# Fitting an antibody to a maturase domain

Let's begin with the starting design, an antibody Fv that lay across helices and loops of its target, a group II intron maturase-specific domain-containing protein from Actinomycetes.

The target: MSFQPAISKEALNKISREVRSWRLHQRIGSTFAQLAKAINPIVDGWMRYYGAFYRTALHPLLERINSYLMRWIRKKYRRLRTFKKALRAYQSAVRAYPAMFRHWRWTPHTWRTG

The starting design: VH: EVQLVESGGGLIQPGGSLRLSCAASGLIISDYYMSWVRQAPGKGLEWVSVIRSKEMIGYADSVKGRFTISRDNSKNTLYLQMNSLRAEDTAVYYCARINFYIESWGQGTLVTVSS VL: DIQMTQSPSSLSASVGDRVTITCQASQDIYNALNWYQQKPGKAPKLLIYDAYKLHTGVPSRFSGSGSGTDFTFTISSLQPEDIATYYCQQYAKVPFTFGQGTRLEIK

Here is the predicted structure of the unmutated complex.
Amino acid sequence: MSFQPAISKEALNKISREVRSWRLHQRIGSTFAQLAKAINPIVDGWMRYYGAFYRTALHPLLERINSYLMRWIRKKYRRLRTFKKALRAYQSAVRAYPAMFRHWRWTPHTWRTG
Amino acid sequence: EVQLVESGGGLIQPGGSLRLSCAASGLIISDYYMSWVRQAPGKGLEWVSVIRSKEMIGYADSVKGRFTISRDNSKNTLYLQMNSLRAEDTAVYYCARINFYIESWGQGTLVTVSS
Amino acid sequence: DIQMTQSPSSLSASVGDRVTITCQASQDIYNALNWYQQKPGKAPKLLIYDAYKLHTGVPSRFSGSGSGTDFTFTISSLQPEDIATYYCQQYAKVPFTFGQGTRLEIK
Repeated sequence: MSFQPAISKEALNKISREVRSWRLHQRIGSTFAQLAKAINPIVDGWMRYYGAFYRTALHPLLERINSYLMRWIRKKYRRLRTFKKALRAYQSAVRAYPAMFRHWRWTPHTWRTG
Repeated sequence: EVQLVESGGGLIQPGGSLRLSCAASGLIISDYYMSWVRQAPGKGLEWVSVIRSKEMIGYADSVKGRFTISRDNSKNTLYLQMNSLRAEDTAVYYCARINFYIESWGQGTLVTVSS
Repeated sequence: DIQMTQSPSSLSASVGDRVTITCQASQDIYNALNWYQQKPGKAPKLLIYDAYKLHTGVPSRFSGSGSGTDFTFTISSLQPEDIATYYCQQYAKVPFTFGQGTRLEIK
């Protein structure tokens, strides 16, 4: 079994900056499906390019996307502004539509759920 | 190499219970959506259940309330607890890893529910 | 639940023929559709995912197309080893329903 090198720090930093630049949590005029449509092609590209050998390294970045989605729920829906209510709504969406966001196929978790 | 090996099938009377196991090697099951799919003799495929985490479980309506999917991460094993079995539950049961780049199936285990 | 309807239920074709199987979803599933091949006594095998993407190691004579509700699976030149039953499956919404299957035979 050969040693496989890790994904570069530069590549991980680029992905992190891209996710932050989306400002998903501020896009409260969009539906979940519209957010998914906007980011899925980019995320799919990352999963396909890095997924064969570096899936574990991508995990924290993909879960950061989910954390932005949690913040989006809390900002968009006044009755869901508590973390507990937002998490229940988020998990319900994942249970019903696990393919809506491309990366949910690998990890639907936020860092506070897992 | 990824392997999924189902076990625990057999003959059971209606109303009985059975637990299926799927031992996985070459993958860590907690990293994936894991699913049960069944096929009645001479019939098509029917999706049964999926698990990603304790909070993210789904069931087909035909089994909801009677079947429970679970996993033991320390044993890297997926389970399907089947209660209140009926004749229409007779099928080969497959476990499967769901991933749009790689999908793996077990060989299946036969469950026969008959008087 | 999302209903998946395959056509035809069965078909016979000659080696070298172009074979087409269709699958219709009762609701928009975007491109969240897989095609499987199952030979007698074997577990199903994934051929096509995301409606049109060829799974690793699958021969290029297999293809898929469509989005939304209407999907097509094509074998460009039928080979003897393609005798099997073919299934579509949506994974847009739980439960992940299958089509009823299409049995393909060689004349």

Numbering runs sequentially along each chain. Aromatic rings from both antibody chains gathered around target Pro98 and Arg105, while light-chain Asp50 formed salt bridges with target Arg102 and Arg105. Every structure and outcome here was computed, not measured.

## Round 1

Heavy-chain Arg52 went to Tyr and Ser53 to Asn. The arginine had hydrogen-bonded to the target's Trp106 backbone and rested against Pro108; the serine had grazed target His109.

The variant was predicted to bind far more weakly and could not be placed reliably. Perhaps tyrosine could not reproduce arginine's long reach to the backbone.

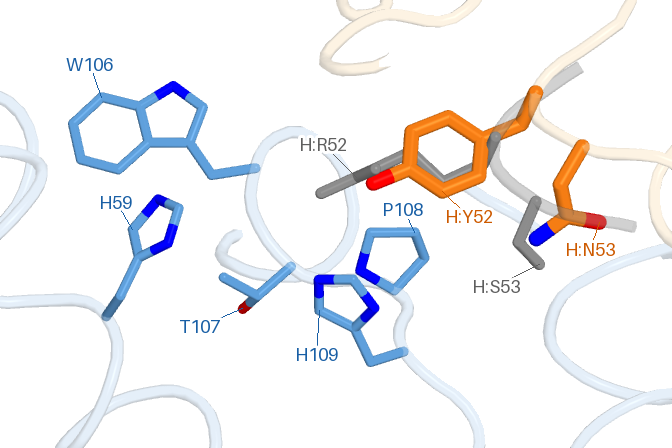
Heavy-chain Arg52 to Tyr and Ser53 to Asn, with old side chains gray, new ones orange, and target residues including Trp106, Pro108 and His109 blue. In every panel, a dashed line is a polar contact in that particular model; the discussion ignores those that don't recur across predictions.

## Round 2

The heavy chain changed Ser53 to Asp, Gly58 to Ser, Asn99 to Glu and Phe100 to Tyr. Only the phenylalanine had made substantial contact, with target Met47, Arg102 and Arg105.

Predicted binding tightened, and this became our baseline, the design to beat. Heavy-chain Glu99 formed a salt bridge with target Arg55 and a hydrogen bond to Trp106. The new aspartate, serine and tyrosine hydrogen-bonded to target His109, the Arg95 backbone and Asp44, respectively. Together, they probably satisfied polar groups that had lacked good partners.

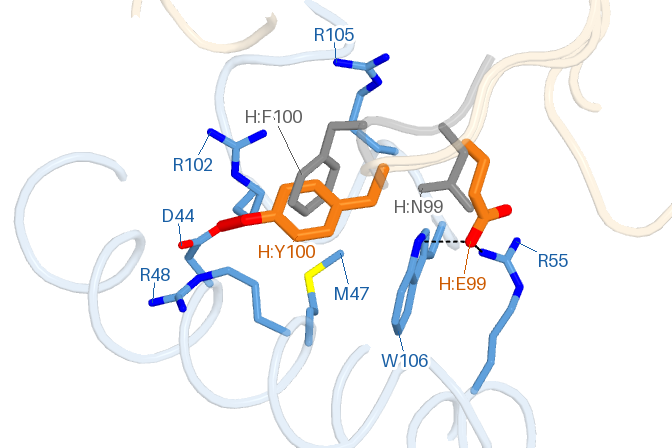
Heavy-chain Phe100 to Tyr and Asn99 to Glu, with target Asp44, Arg55 and Trp106.

## Round 3

Next came heavy-chain Glu55 to Val and Tyr101 to Met. The glutamate had met target Gln91 and Arg95; the tyrosine by now only brushed target Met47 and Trp106.

This design was predicted to bind more tightly and was carried forward. Valine preserved the glutamate's contacts, so these apparently needed no charge. Methionine lay against target Arg48, where its flexibility may have helped.

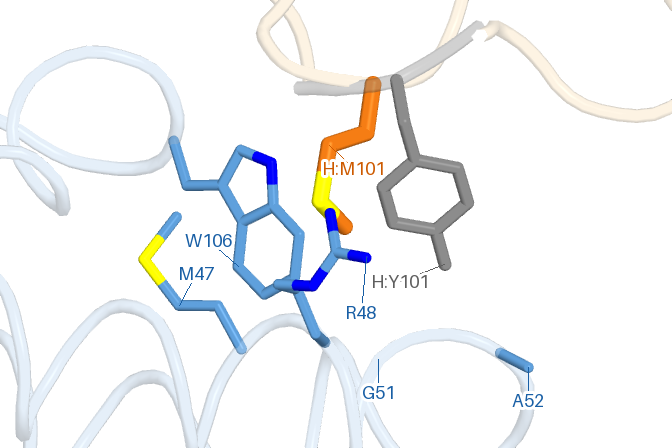
Heavy-chain Tyr101 to Met, with target Met47, Arg48 and Trp106.

## Round 4

Heavy-chain Glu103 to Asp accompanied light-chain Lys53 to Tyr and Ala92 to Leu. The glutamate had lacked steady contact, and the alanine had skimmed target Ala96 through Pro98. The lysine had paired with target Asp44, close to Arg48 and Arg102.

Tighter binding was predicted, and all three changes entered the baseline. The tyrosine lay against target Arg48 and hydrogen-bonded to it, while the other two made little or no contact. Removing a positive charge from between arginines plausibly outweighed the lost salt bridge.

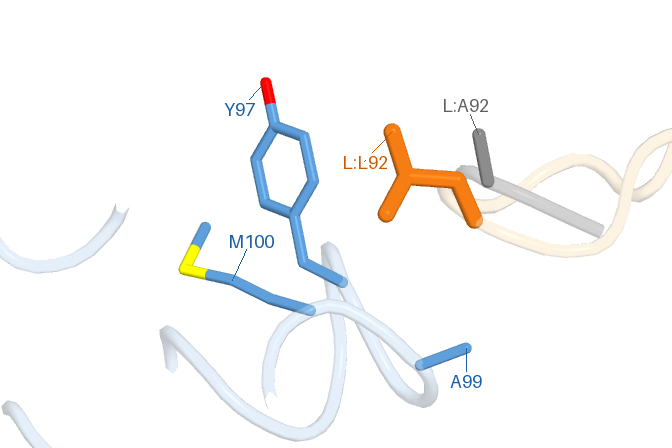
Light-chain Ala92 to Leu, with target Tyr97, Ala99 and Met100.

## Round 5

Now consider heavy-chain Tyr32 to Gln and Tyr100 to Leu, with light-chain Phe96 to Ile. On the target, the first ring had touched Arg55, the second Met47, Arg48, Arg105 and Trp106, and the third Pro98.

Predicted binding weakened. None of the replacements made firm contact, suggesting that the broad rings had filled space these side chains could not.

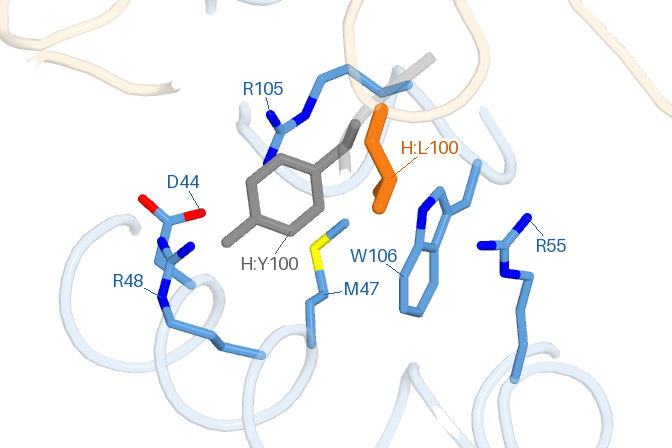
Heavy-chain Tyr100 to Leu, with target Met47, Arg105 and Trp106.

## Round 6

Heavy-chain Asp31, whose backbone bonded to target Arg55, went to Asn. Light-chain Tyr91, which contacted target Ala99 and Arg105, went to Ser.

The result was predicted to bind much more weakly. The backbone bond survived, but serine hardly reached target Ala99, and light-chain hydrogen bonds to target Arg48 and Arg102 vanished. In this particular baseline, the ring may have steadied its surroundings.

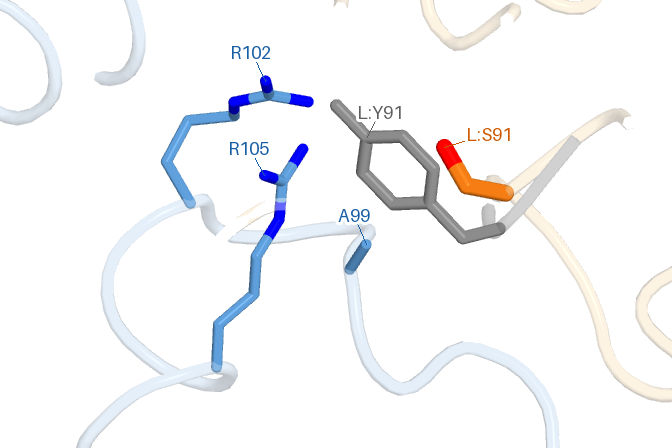
Light-chain Tyr91 to Ser, with target Ala99, Arg102 and Arg105.

## Round 7

Heavy-chain Asp53 to Glu came with light-chain Tyr49 to Leu and Leu92 to Ala. The aspartate had hydrogen-bonded to target His109; the framework tyrosine had grazed target Arg48, and the leucine target Ala96 through Met100.

Far weaker binding was predicted, without a trustworthy pose. Lengthening the acid or trimming the lighter contacts could have spoiled the fit.

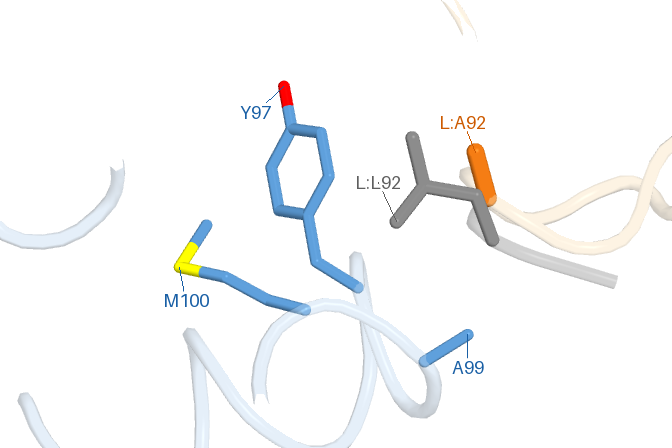
Light-chain Leu92 to Ala, with target Tyr97, Ala99 and Met100.

## Round 8

This round combined heavy-chain Ser58 to Tyr, Glu99 to Asp and Tyr100 to Leu with light-chain Lys93 to Arg. In order, their target contacts had included Arg95 (faintly), Arg55, Arg105 and Tyr97.

The combination was predicted to bind far more weakly. Its placement was too uncertain for contacts to tell us why.

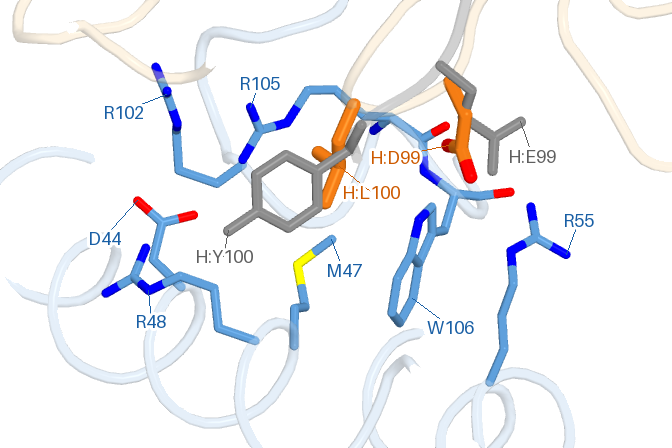
Heavy-chain Tyr100 to Leu and Glu99 to Asp, overlaid on the earlier pose, with target Arg55, Arg105 and Trp106.

## Round 9

Light-chain Val94 went to Ile and Phe96 to Trp. Both had leaned on target Pro98, and the valine had shared a backbone hydrogen bond with target Ala96.

Predicted binding was essentially unchanged, so the baseline stayed. Those contacts persisted and isoleucine added packing against target Ala96, perhaps offset by a hydrogen bond lost at target Arg48.

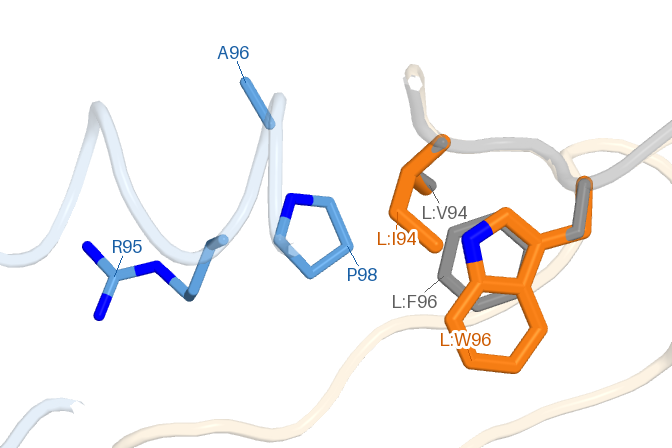
Light-chain Val94 to Ile and Phe96 to Trp, with target Ala96 and Pro98.

## Round 10

Light-chain Val94 to Ile and Phe96 to Trp returned beside target Pro98, now with heavy-chain Ile98 to Tyr and Met101 to Gly. Of the heavy-chain pair, only methionine had held a contact, with target Arg48.

This version was predicted to bind more tightly and became the baseline. The light-chain pair packed as in the previous round, while neither new heavy-chain residue steadily touched the target. Since the light-chain pair alone was neutral, the heavy-chain changes presumably mattered, possibly through loop shape. The contacts did not explain the gain.

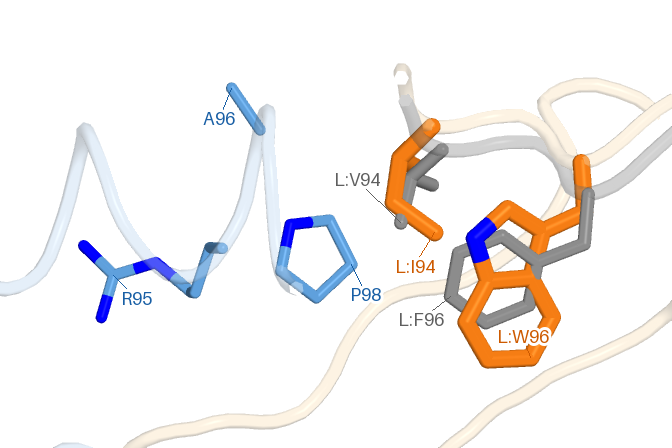
Light-chain Val94 to Ile and Phe96 to Trp, with target Arg95, Ala96 and Pro98.

## Round 11

Heavy-chain Asp31 to Asn, Tyr33 to Arg and Ile57 to Thr joined light-chain Tyr91 to Phe. The aspartate had bonded to target Arg55, the isoleucine had brushed Arg95, and the tyrosines had covered Pro98, Ala99 and Arg105.

Predicted binding fell sharply, despite new hydrogen bonds to target Trp104 and Arg95. Packing was lost at target Arg55, Gln91 and Pro108, and the added arginine may have been unwelcome near target Arg105.

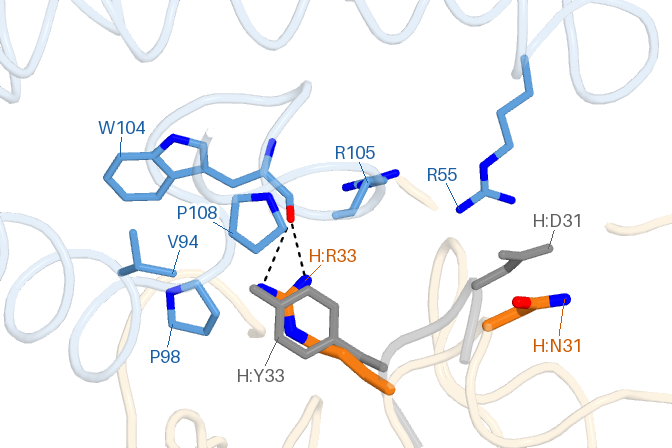
Heavy-chain Tyr33 to Arg and Asp31 to Asn, with target Arg55, Trp104 and Arg105.

## Round 12

Heavy-chain Arg52, on target Trp106 and Pro108, went to Lys, and heavy-chain Tyr100, on target Arg105, went to Asp.

The pair was predicted to bind much more weakly. Aspartate gained a salt bridge to target Arg105, but lysine lost the bond to the Trp106 backbone. Suitable charges apparently could not replace shape and hydrogen-bond geometry.

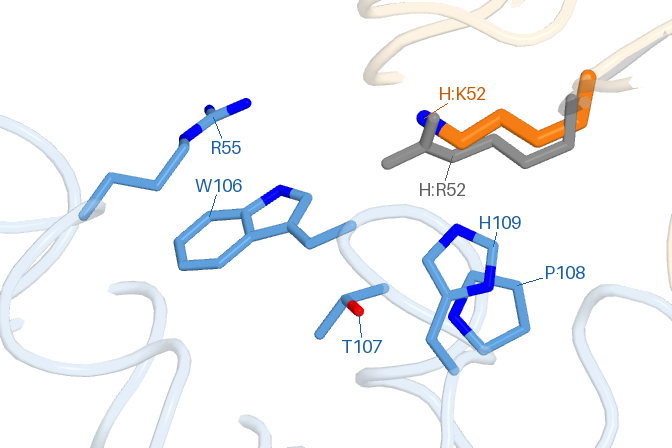
Heavy-chain Arg52 to Lys, with target Trp106 and Pro108.

## Round 13

Here we had heavy-chain Asp31 to Ser and Glu99 to Asp, plus light-chain Tyr30 to Ser and Ile94 to Lys. Both acidic residues had engaged target Arg55; the tyrosine had grazed target Ala33, and the isoleucine had covered Ala96 and Pro98.

Weaker binding was predicted. The salt bridge held and lysine reached the target's Arg95 backbone, but thinner packing at target Ala96 and Trp106 may have cost more.

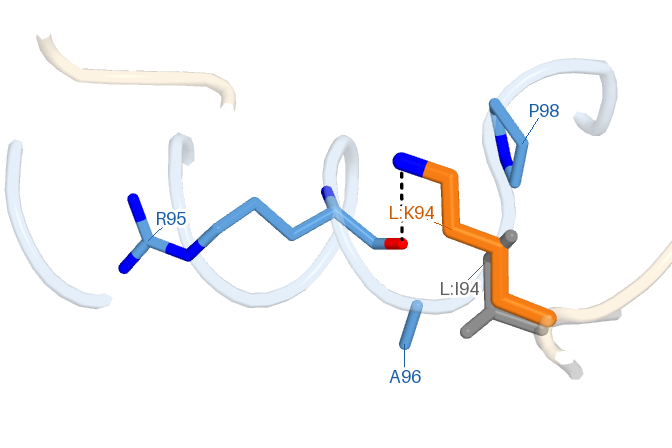
Light-chain Ile94 to Lys, with target Arg95, Ala96 and Pro98.

## Round 14

Heavy-chain Tyr33 went to Ser, Met56 to Asn and Tyr100 to Gln, with light-chain Lys93 to Val. Both tyrosines had pressed against target Arg105, the methionine against Gln91, Val94 and Pro108, and the lysine against Tyr97.

This variant was predicted to bind far more weakly, and no dependable pose emerged. Making three packing residues smaller or more polar probably removed too much nonpolar surface.

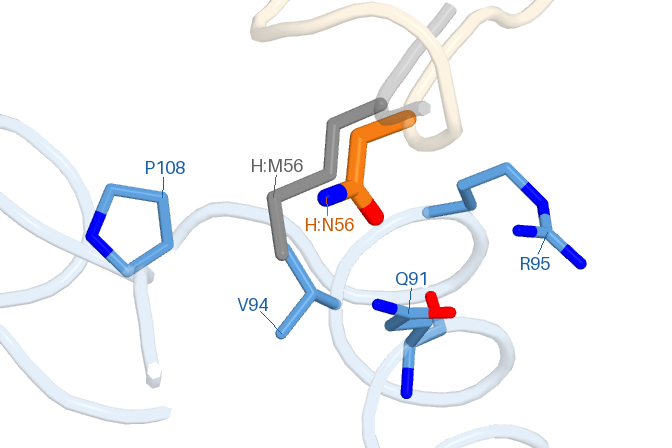
Heavy-chain Met56 to Asn, with target Gln91, Val94 and Pro108.

## Round 15

Take heavy-chain Tyr33 to Val and Ser58 to Trp. The tyrosine had spanned target Pro98 and Arg105, and the serine had bonded to the target's Arg95 backbone.

Predicted binding was much weaker, with the pose unresolved. Valine may have left a gap, or tryptophan may have crowded the site.

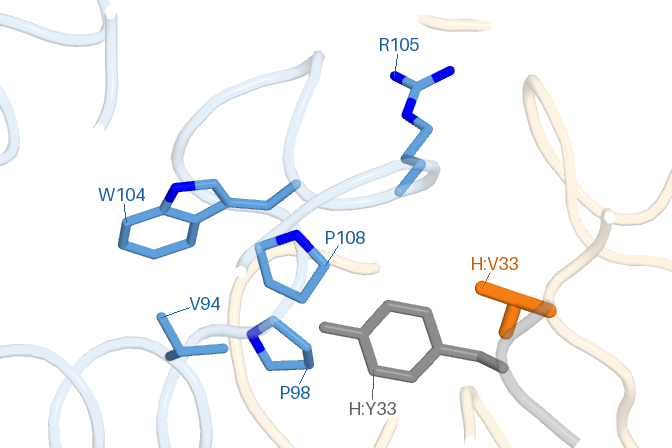
Heavy-chain Tyr33 to Val, with target Pro98, Trp104 and Arg105.

## Round 16

Heavy-chain Asp31 to Asn and Val55 to Ser accompanied light-chain Ile94 to Leu. On the target, the first had contacted Arg55, the second Gln91 and Arg95, and the third Ala96 and Pro98.

The design was predicted to bind more weakly, although all three backbone bonds remained. Serine traded packing for a hydrogen bond at target Gln91, and leucine stopped packing against Ala96, suggesting that close nonpolar fit mattered.

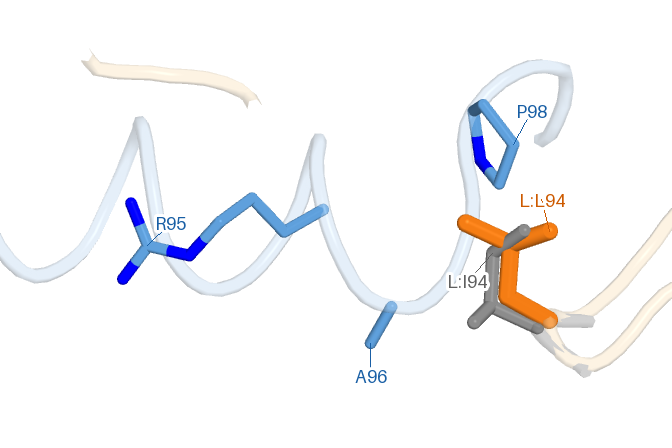
Light-chain Ile94 to Leu, with target Ala96 and Pro98.

## Round 17

Heavy-chain Asp31 to Asn and Glu99 to Asp altered two partners of target Arg55, while light-chain Tyr91 to Ser altered a partner of target Ala99 and Arg105.

Predicted binding held about level, and the baseline stayed. The shorter acid kept its salt bridge, while asparagine and serine made only glancing contact. Why the contrast with round 6? Heavy-chain Tyr98, absent then, now settled against target Arg105 and may have stood in for the missing ring.

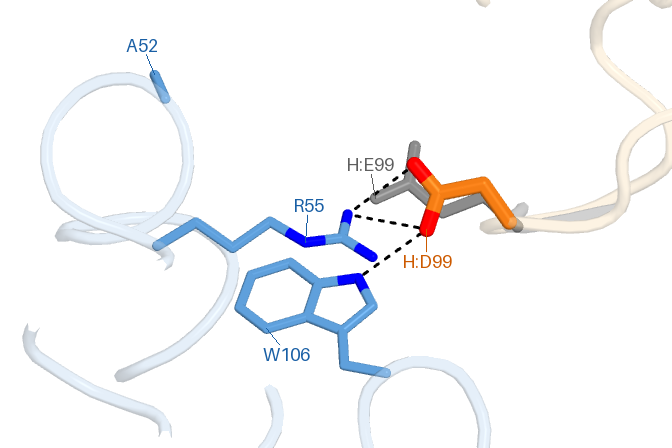
Heavy-chain Glu99 to Asp, with target Arg55 and Trp106.

## Round 18

Heavy-chain Ser58 to Ala and Glu99 to Asp came with light-chain Ile94 to Leu. The serine had held the target's Arg95 backbone, the glutamate its Arg55 and Trp106, and the isoleucine its Ala96 and Pro98.

The prediction was weaker binding. Alanine lost the hydrogen bond, and the others kept their polar contacts but stopped packing against target Trp106 and Ala96. Small losses probably added up.

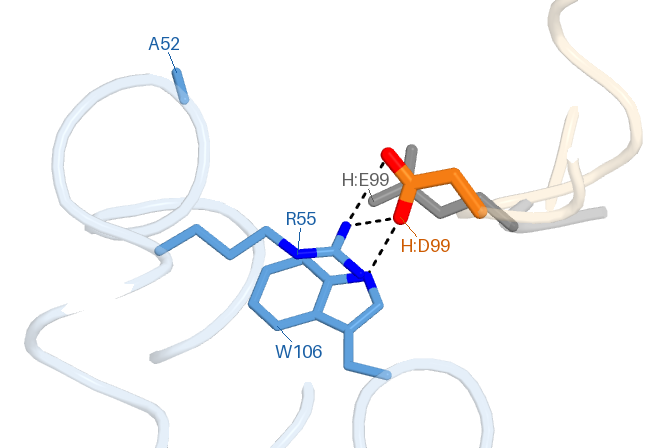
Heavy-chain Glu99 to Asp, with target Ala52, Arg55 and Trp106.

## What this target wants

The best design came from round 10 and retained changes from rounds 2, 3 and 4. It was predicted to bind far more tightly than the start, with a confidently modelled interface.

Its sequence: VH: EVQLVESGGGLIQPGGSLRLSCAASGLIISDYYMSWVRQAPGKGLEWVSVIRDKVMISYADSVKGRFTISRDNSKNTLYLQMNSLRAEDTAVYYCARYEYGIDSWGQGTLVTVSS VL: DIQMTQSPSSLSASVGDRVTITCQASQDIYNALNWYQQKPGKAPKLLIYDAYYLHTGVPSRFSGSGSGTDFTFTISSLQPEDIATYYCQQYLKIPWTFGQGTRLEIK

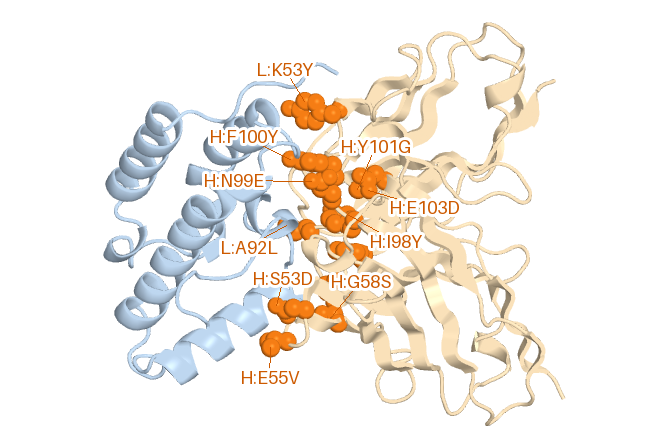
The final complex, with the target pale blue, the binder pale orange and side chains that differ from the start as orange spheres.

The predictions favored well-placed acids on this arginine-rich surface: heavy-chain Glu99 at target Arg55, heavy-chain Asp53 at target His109, and light-chain Asp50 at target Arg105. They also favored heavy-chain Arg52 and Ser58 bonding to the target's backbone, and neutral light-chain Tyr53 beside target Arg48.

For packing, they favored rings around target Pro98, Ala99 and Arg105, at heavy-chain 33 and 100 and light-chain 91 and 96, though light-chain 91 tolerated serine in one setting. Nonpolar heavy-chain Val55 and Met56 and light-chain Ile94 completed the fit.

Because changes came in groups, single-position lessons remain inferences. Still, the predictions argued against shrinking those heavy-chain rings, replacing heavy-chain Arg52 even with lysine, putting bulk at heavy-chain 58, or adding positive charge beside the target's arginines.